Q: The target is a carrier domain-containing protein from Streptomyces, possibly just one domain of it: MTPPQSLDDDAGDIMATQLAQAWHMTFGTPPDESSNFYEAGGQSIDAARMASAAAQSLPQVEDLDAHLMTSLLNEERWADVVRSGREFIAQSPRDPDLGTAG

The starting binder is a nanobody: QVQLQESGGGLVQPGGSLRLSCAASGRISGIISMSWFRQAPGKEREFVAVAVRRRGGTFYADSVQGRFTVSRDDAKNTVYLQMNSLKPEDTAVYYCAIDGRDEAGRLRVYWGQGTQVTVSS

A model of the two together, with the target as the first chain:
Amino acid sequence: MTPPQSLDDDAGDIMATQLAQAWHMTFGTPPDESSNFYEAGGQSIDAARMASAAAQSLPQVEDLDAHLMTSLLNEERWADVVRSGREFIAQSPRDPDLGTAG
Amino acid sequence: QVQLQESGGGLVQPGGSLRLSCAASGRISGIISMSWFRQAPGKEREFVAVAVRRRGGTFYADSVQGRFTVSRDDAKNTVYLQMNSLKPEDTAVYYCAIDGRDEAGRLRVYWGQGTQVTVSS
Repeated sequence: MTPPQSLDDDAGDIMATQLAQAWHMTFGTPPDESSNFYEAGGQSIDAARMASAAAQSLPQVEDLDAHLMTSLLNEERWADVVRSGREFIAQSPRDPDLGTAG
Repeated sequence: QVQLQESGGGLVQPGGSLRLSCAASGRISGIISMSWFRQAPGKEREFVAVAVRRRGGTFYADSVQGRFTVSRDDAKNTVYLQMNSLKPEDTAVYYCAIDGRDEAGRLRVYWGQGTQVTVSS
């Protein structure tokens, strides 16, 4: 039996799901791996709103909204936005405070 | 440890101009973006402008488009905000933010302390 994934993997899954929902609400279709924010018609206000919406589900991850907003503007592919977001989540909380359950 | 230092805020009349600067000290690598946000009393912090590293792209909130210009000097890890045609609605504390990696390679967002911009007659 494989060990369970870390809490960071769970948070990453929540982030990806919430950001995909925000994308769908903003552009009318769900994203796929190659979706590009600019090609979908995204503007900076959309990036800020989408990032804020996704980050609300993870208030323990400080500055996630700022990171996701700029990642949407910077990355060419949806997959890269998601990967960067997962890395941010995994690396931002290095203190025991996030892992104090148990 | 990365530290951000902001400067250039102040009091200016409507129609005037200000130039904000924000310099990062400490080792940062892999800077994704350098941004400006602002917060007026009683309001939520809002995005103003960003300079992303890839593409050389700059992006602005609709409320400042055509009046503000963000730029960066990568050699000095410094971001600037030129603010022209200032309006009372631009009154706020302005914060810079840098999304990048620290010495340990950790991807983080770093914030300045903020600088007050007041646009008033």

How does it sit?

A: Every structure and binding outcome here is computed, not measured. Numbering runs sequentially along each chain, without an antibody scheme. The nanobody lies across a mostly helical surface. CDR1 touches target Thr70 and Asn74, CDR2 covers Tyr38, Leu73 and Asn74, and CDR3 reaches His67, Glu87, Phe88 and Gln91. The framework adds contacts around target Ser44, Asp63 and Met69.

Q: This design is our first parent sequence, the best so far, against which each round is compared. Binder Ser33 hydrogen-bonds to target Thr70, Arg53 grazes Asn74, and Asp99 hydrogen-bonds to His67 and Thr70. Do Ser33Ala, Arg53Ser and Asp99Phe make it stickier?

A: No, it is predicted to be far less sticky, with no reliable pose. Removing the polar partners of Thr70 and His67 may be responsible, but the mutations cannot be separated.

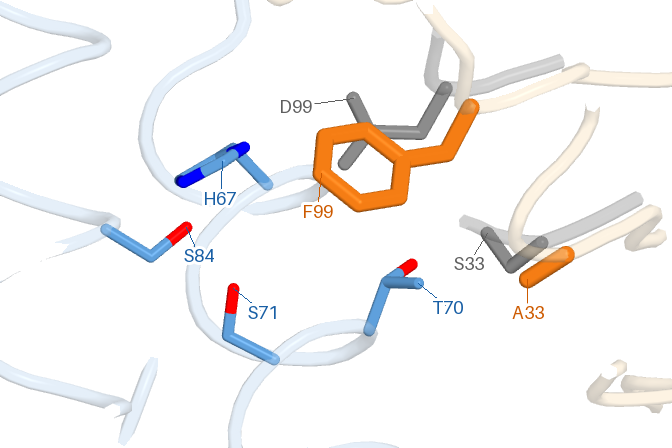
Asp99Phe and Ser33Ala near target His67, Thr70, Ser71 and Ser84, with old side chains gray, new ones orange and target residues blue. Here and below, any dashes link polar atoms that lie close in one sampled model; the description keeps to bonds found in a majority of the models.

Q: In CDR3, Val109 rests against target Asp63, His67 and Phe88. Does Val109Trp bind less or more avidly?

A: Less avidly, by prediction. Tryptophan adds contacts with Ala66 and Thr70, but binder Ser33 and Asp99 lose their hydrogen bonds to Thr70. The large ring probably crowds its neighbours.

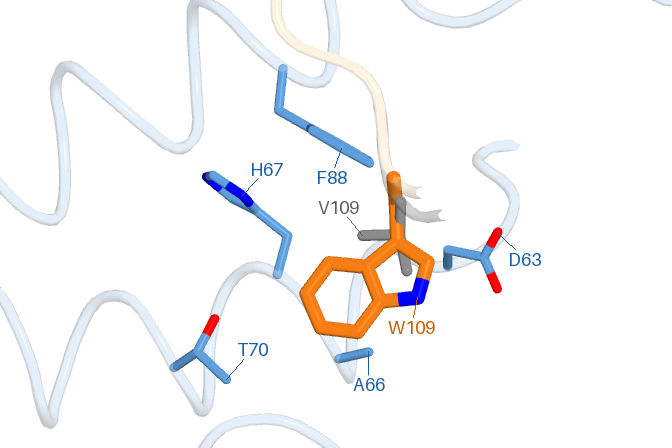
Val109Trp among target Asp63, Ala66, His67, Thr70 and Phe88.

Q: Asp99 and Val109 both touch target His67, while Gly105 brushes Gln91. Should a variant with Asp99Thr, Gly105Asn and Val109Arg bind worse?

A: Yes, far worse in the prediction, and its placement is uncertain. Losing an acid and adding a long, charged side chain around His67 could each contribute.

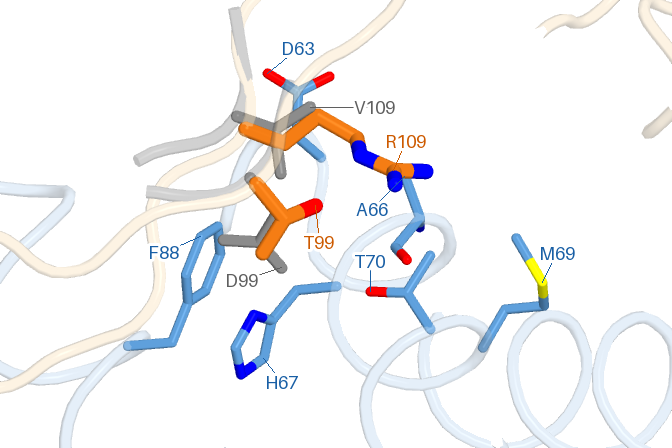
Val109Arg and Asp99Thr, overlaid on the parent's pose, near target Asp63, His67, Thr70 and Phe88.

Q: Ile32 in CDR1 leans on target Asn74. Does Ile32Glu improve recognition?

A: No, predicted recognition is about the same. Glutamate hydrogen-bonds to Asn74 but sits near the target's negative Glu75, so gain and repulsion may cancel. The parent sequence stays.

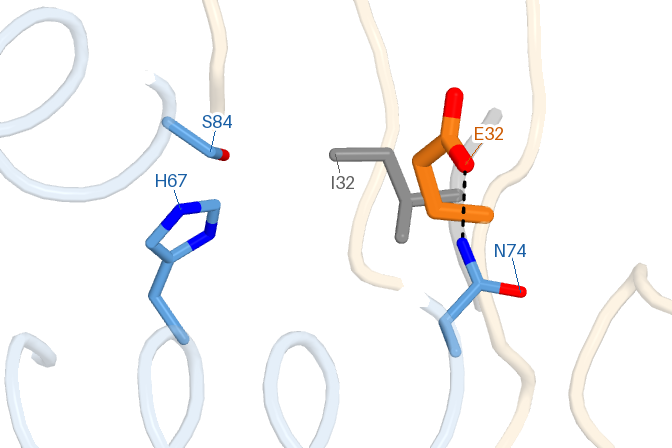
Ile32Glu with target His67, Asn74 and Ser84.

Q: Ser35 skims target Thr70, and Phe59 lies against Tyr38 and Leu73. Leu107 touches His67 and Phe88, with a backbone hydrogen bond to Gln91. Tell me if Ser35Thr, Phe59Val and Leu107Gly compromise binding.

A: Yes, predicted binding is badly compromised, and no dependable pose emerges. Shrinking two hydrophobic side chains plausibly strips packing from both patches.

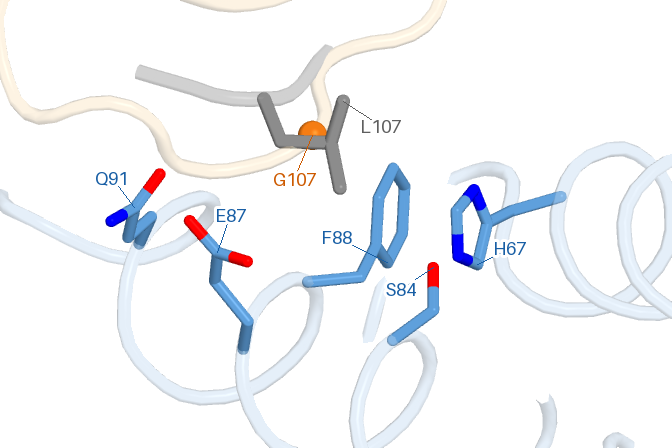
Leu107Gly, overlaid on the parent's pose, near target His67, Glu87, Phe88 and Gln91.

Q: Arg53 in CDR2 only just reaches target Asn74. Does Arg53Glu make the binder stickier?

A: Yes, it is predicted to be stickier, and it becomes the parent sequence. Residue 53 now hydrogen-bonds to Asn74 through its backbone, although binder Val109 loses touch with His67. The side chain's role is probably indirect: replacing one of three consecutive arginines may help the loop settle.

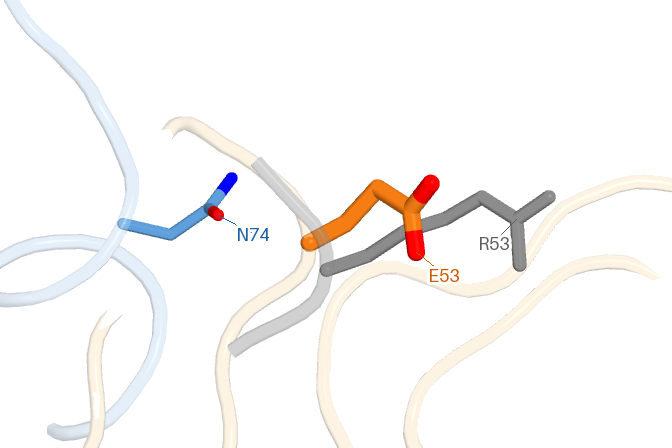
Arg53Glu beside target Asn74.

Q: In this parent, Leu107 sits against target Glu87 and Phe88, its backbone bonded to Gln91. Does Leu107Asn bind less or more avidly?

A: Far less avidly, the prediction says. Of those contacts, asparagine keeps only Phe88. Elsewhere, binder Arg54 loses a salt bridge to Glu75 and Asp99 its bond to Thr70. A polar amide seems a poor substitute for leucine against the aromatic ring.

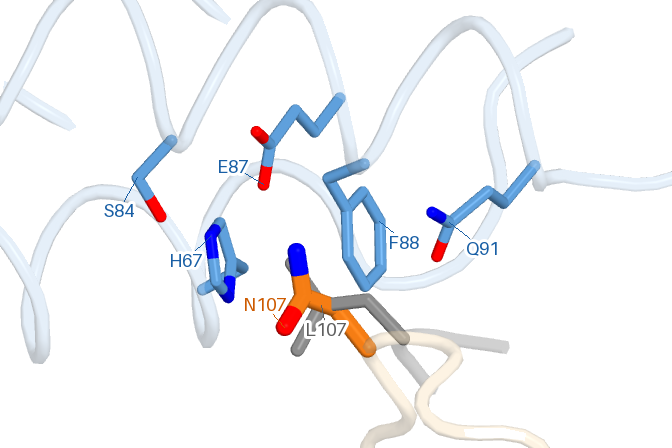
Leu107Asn among target His67, Glu87, Phe88 and Gln91.

Q: Glu53 holds target Asn74 through its backbone. Should Glu53Asp bind worse?

A: Yes, it is expected to bind worse. That bond survives, but binder Ile32 loses contact with Asn74, and Arg54 loses its bond to Asn74's backbone and its packing on Glu76. The charge is unchanged, so the shorter side chain may alter the loop's shape.

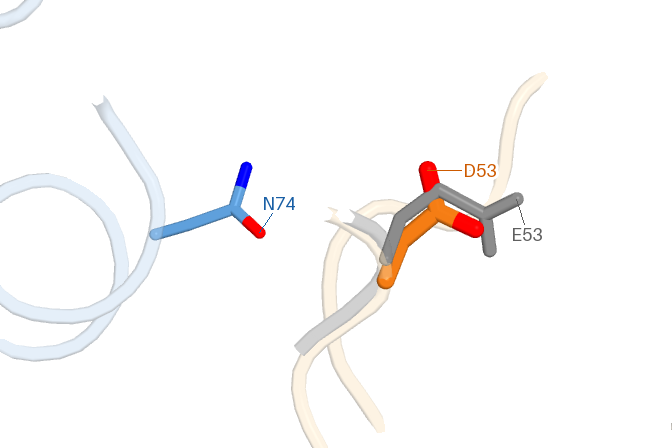
Glu53Asp beside target Asn74.

Q: Glu53 bonds to target Asn74, Phe59 covers Tyr38 and Leu73, and Asp99 bonds to His67 and Thr70. Do Glu53Met, Phe59His and Asp99Phe improve recognition?

A: No, predicted recognition worsens sharply, leaving no trustworthy pose. Phenylalanine cannot make aspartate's hydrogen bonds, and histidine is more polar than the ring it replaces, though neither is tested alone.

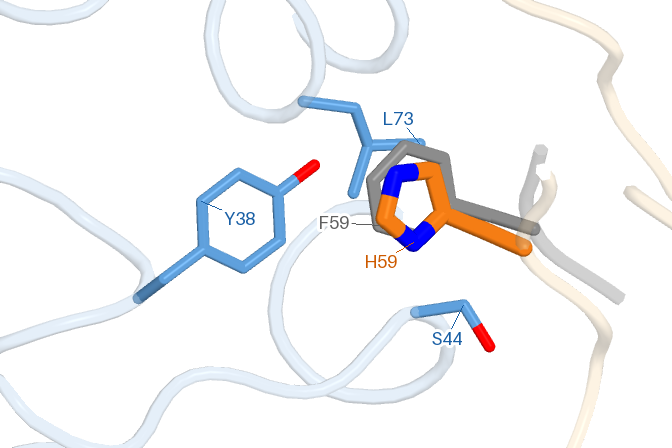
Phe59His near target Tyr38, Ser44 and Leu73.

Q: Back to Leu107, against target Glu87, Phe88 and Gln91. Tell me if Leu107Val compromises binding.

A: Yes, predicted binding suffers greatly. Valine still touches all three and keeps the backbone bond, while binder Arg54 loses its bond to Asn74's backbone. These contacts hardly explain so large a drop; leucine's length and shape may matter as well as its hydrophobicity.

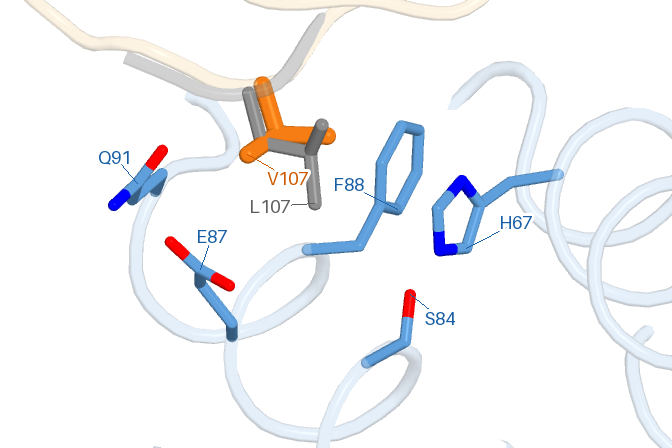
Leu107Val among target His67, Glu87, Phe88 and Gln91.

Q: Val52 nestles against target Leu73 and Asn74, Arg101 forms a salt bridge with Glu87, and Arg108 grazes Phe88 and Pro93. Do Val52Phe, Arg101Gln and Arg108His make the binder stickier?

A: No, it is modelled as far less sticky, with no convincing placement. Phenylalanine may be too large for valine's spot, and neutral glutamine cannot form the salt bridge.

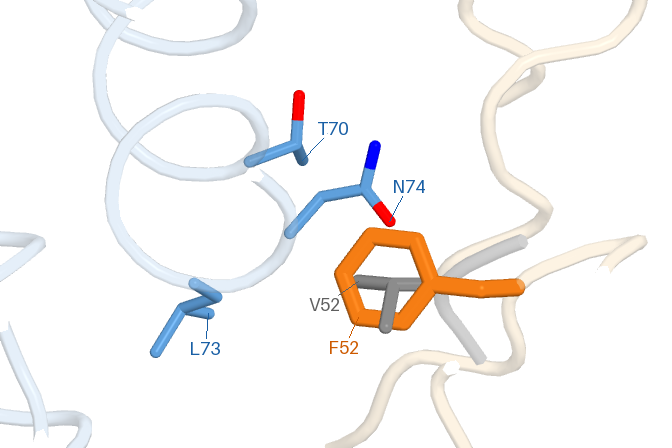
Val52Phe near target Thr70, Leu73 and Asn74.

Q: Ser33 hydrogen-bonds to target Thr70, Val50 brushes Thr70 and Leu73, and Arg55 forms a salt bridge with Glu76. With Ser33Gly, Val50Thr and Arg55Gln, is binding less or more avid?

A: More avid, by prediction, so all three enter the parent sequence. Gly33, Thr50 and Gln55 only graze Thr70, Leu73 and Glu76, respectively. Binder Ile32 moves from Asn74 to Thr70, and Asp99 loses its bond to Thr70. The contacts don't explain the gain, but the lost bonds appear dispensable here.

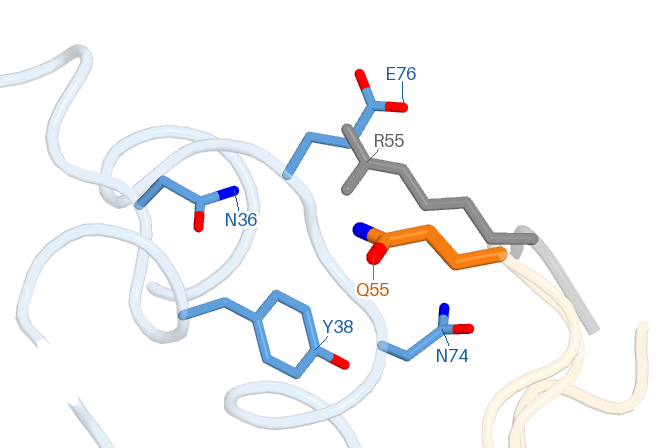
Arg55Gln near target Asn36, Tyr38, Asn74 and Glu76.

Q: In CDR2, Arg54 touches target Asn74 and Glu76, Gly57 has no steady partner, and Phe59 covers Tyr38 and Leu73. Should a variant with Arg54Lys, Gly57Arg and Phe59Tyr bind worse?

A: No, it is predicted to bind better, and it becomes the parent sequence. Lys54 keeps the backbone bond to Asn74 and also touches Glu75. Arg57 takes over packing on Tyr38, while Tyr59 stays on Leu73 and hydrogen-bonds to its backbone. Binder Gln55 gains a bond to Glu76. The broader CDR2 contact probably helps, though no single mutation can be credited.

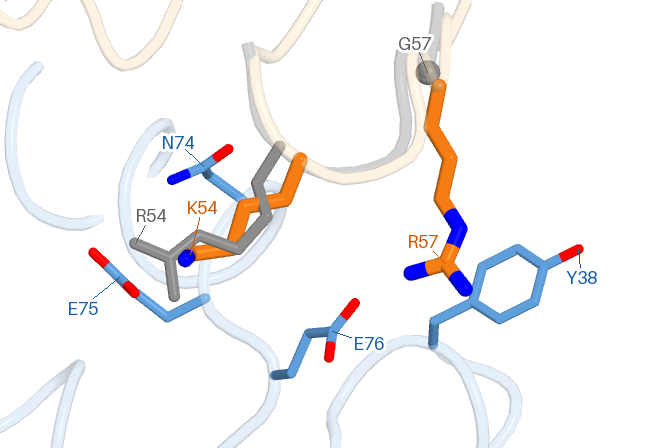
Arg54Lys and Gly57Arg with target Tyr38, Asn74, Glu75 and Glu76.

Q: Arg57 lies on target Tyr38, Arg101 pairs with Glu87, and Arg108 skims Phe88, Gln91 and Pro93. Do Arg57Trp, Arg101Phe and Arg108Val improve recognition?

A: No, computed recognition is far worse, and the pose is unresolved. Removing three positive charges, including Glu87's partner, probably suits this acidic target poorly.

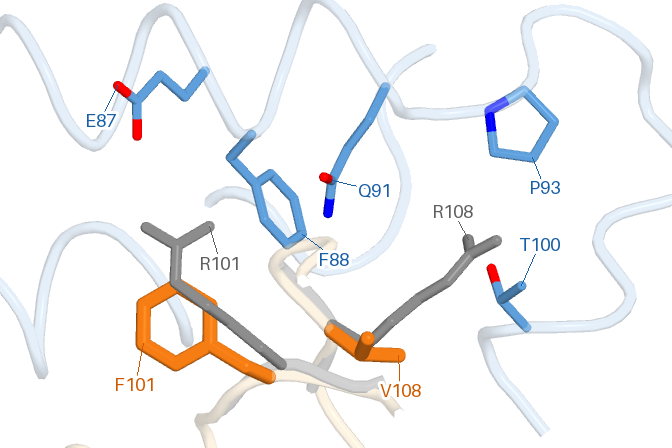
Arg108Val and Arg101Phe near target Glu87, Phe88, Gln91 and Pro93.

Q: Lys54 spans target Asn74 to Glu76, Arg106 rests on Gln91, and Leu107 contacts His67, Glu87, Phe88 and Gln91. Tell me if Lys54Leu, Arg106Tyr and Leu107Asn compromise binding.

A: Yes, predicted binding is compromised. Leu54 loses Glu75, Tyr106 scarcely reaches Gln91, and binder Gln55 loses its bond to Glu76. Asn107 again keeps only Phe88, and its earlier result alone makes it a likely contributor.

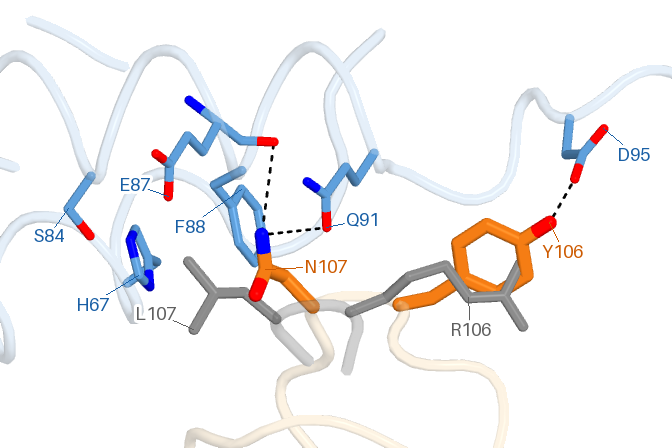
Leu107Asn and Arg106Tyr near target His67, Glu87, Phe88 and Gln91.

Q: Val109 now fits against target Asp63, Ala66, His67 and Phe88. Does Val109Arg alone make the binder stickier?

A: No, it is predicted to be far less sticky. The pose shifts, leaving arginine just brushing Thr70, and binder Glu53 and Lys54 lose contacts around Asn74. As with tryptophan, the site seems too tight for a large side chain, even one that could pair with Asp63.

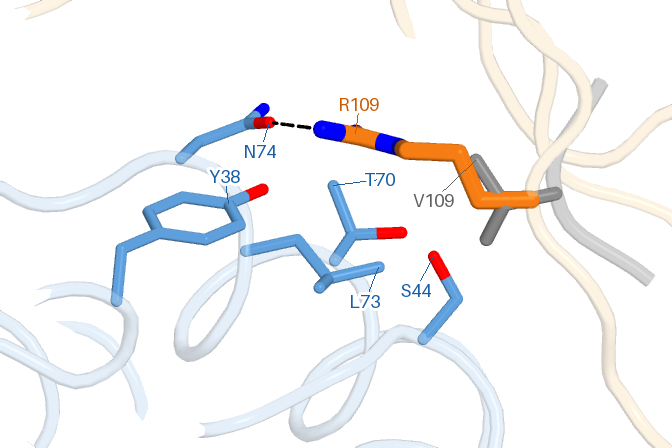
Val109Arg, with the old binder overlaid on the new pose, near target Tyr38, Ser44, Thr70, Leu73 and Asn74.

Q: Glu53 and Lys54 make backbone bonds to target Asn74, and Gln55 hydrogen-bonds to Glu76. With Glu53Ser, Lys54Arg and Gln55Arg, is binding less or more avid?

A: About equally avid in the prediction, so the parent sequence stays. Both backbone bonds persist, and Arg54 and Arg55 form salt bridges with Glu75 and Glu76. Such pairs may gain little over contact with water, or losing Glu53 may offset them.

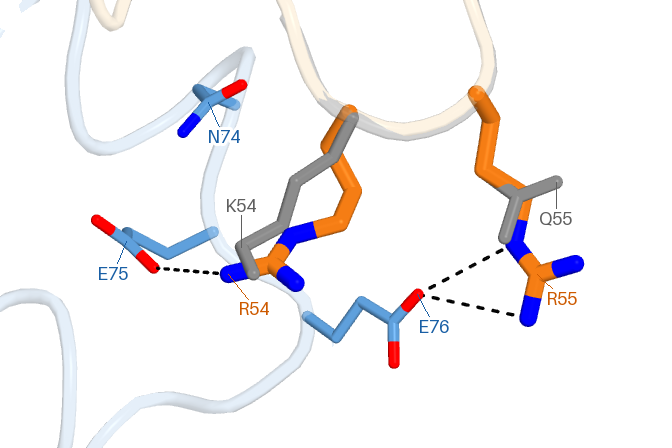
Lys54Arg and Gln55Arg with target Asn74, Glu75 and Glu76.

Q: Glu53 bonds to target Asn74, Arg57 rests on Tyr38, and Tyr59 bonds to Leu73's backbone. Should a variant with Glu53Asp, Arg57Leu and Tyr59Phe bind worse?

A: Yes, it is expected to bind worse. Asp53 keeps its backbone bond, but Leu57 finds no steady partner, and Phe59 regains Tyr38 without the hydroxyl that bonded to Leu73. Binder Lys54 gains a salt bridge to Glu75, while Gln55 loses its bond to Glu76. Aspartate already hurt alone, so it may share the blame.

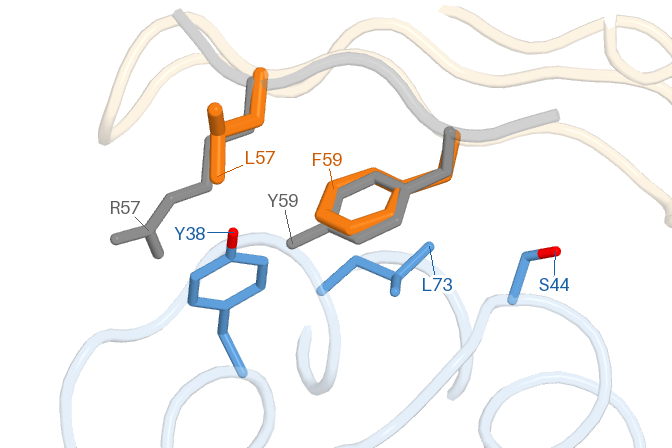
Tyr59Phe and Arg57Leu near target Tyr38, Ser44 and Leu73.

Q: Which design is best overall?

A: The one carrying Ser33Gly, Val50Thr, Arg53Glu, Arg54Lys, Arg55Gln, Gly57Arg and Phe59Tyr, predicted to bind far better than the start, with a confidently modelled interface: QVQLQESGGGLVQPGGSLRLSCAASGRISGIIGMSWFRQAPGKEREFVATAVEKQGRTYYADSVQGRFTVSRDDAKNTVYLQMNSLKPEDTAVYYCAIDGRDEAGRLRVYWGQGTQVTVSS

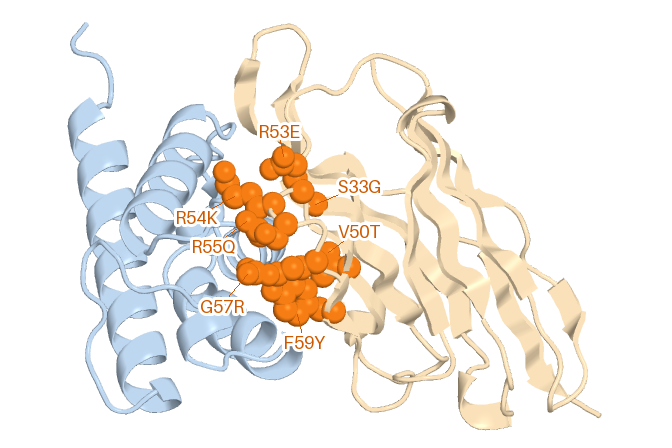
The final complex, with the target pale blue, the binder pale orange and side chains differing from the start as orange spheres.

Q: What does this target want from a binder?

A: In CDR3, the predictions favor leucine at 107 against target Phe88 and compact valine at 109 beside His67. They also favor keeping Asp99 for His67 and Arg101 for Glu87, although those two change only alongside other mutations. Binder Phe47, Tyr60 and Trp111 supply framework contacts that no round tests.

In CDR2, they favor backbone hydrogen bonds to target Asn74 from positions 53 and 54, with glutamate preferred to arginine or aspartate at 53. Lys54, Arg57 and Tyr59 help as a set, covering target Tyr38 and Leu73 through Glu76.

They argue against bulk at 109, shorter or polar side chains at 107, and assuming that extra salt bridges to Glu75 and Glu76 will strengthen binding.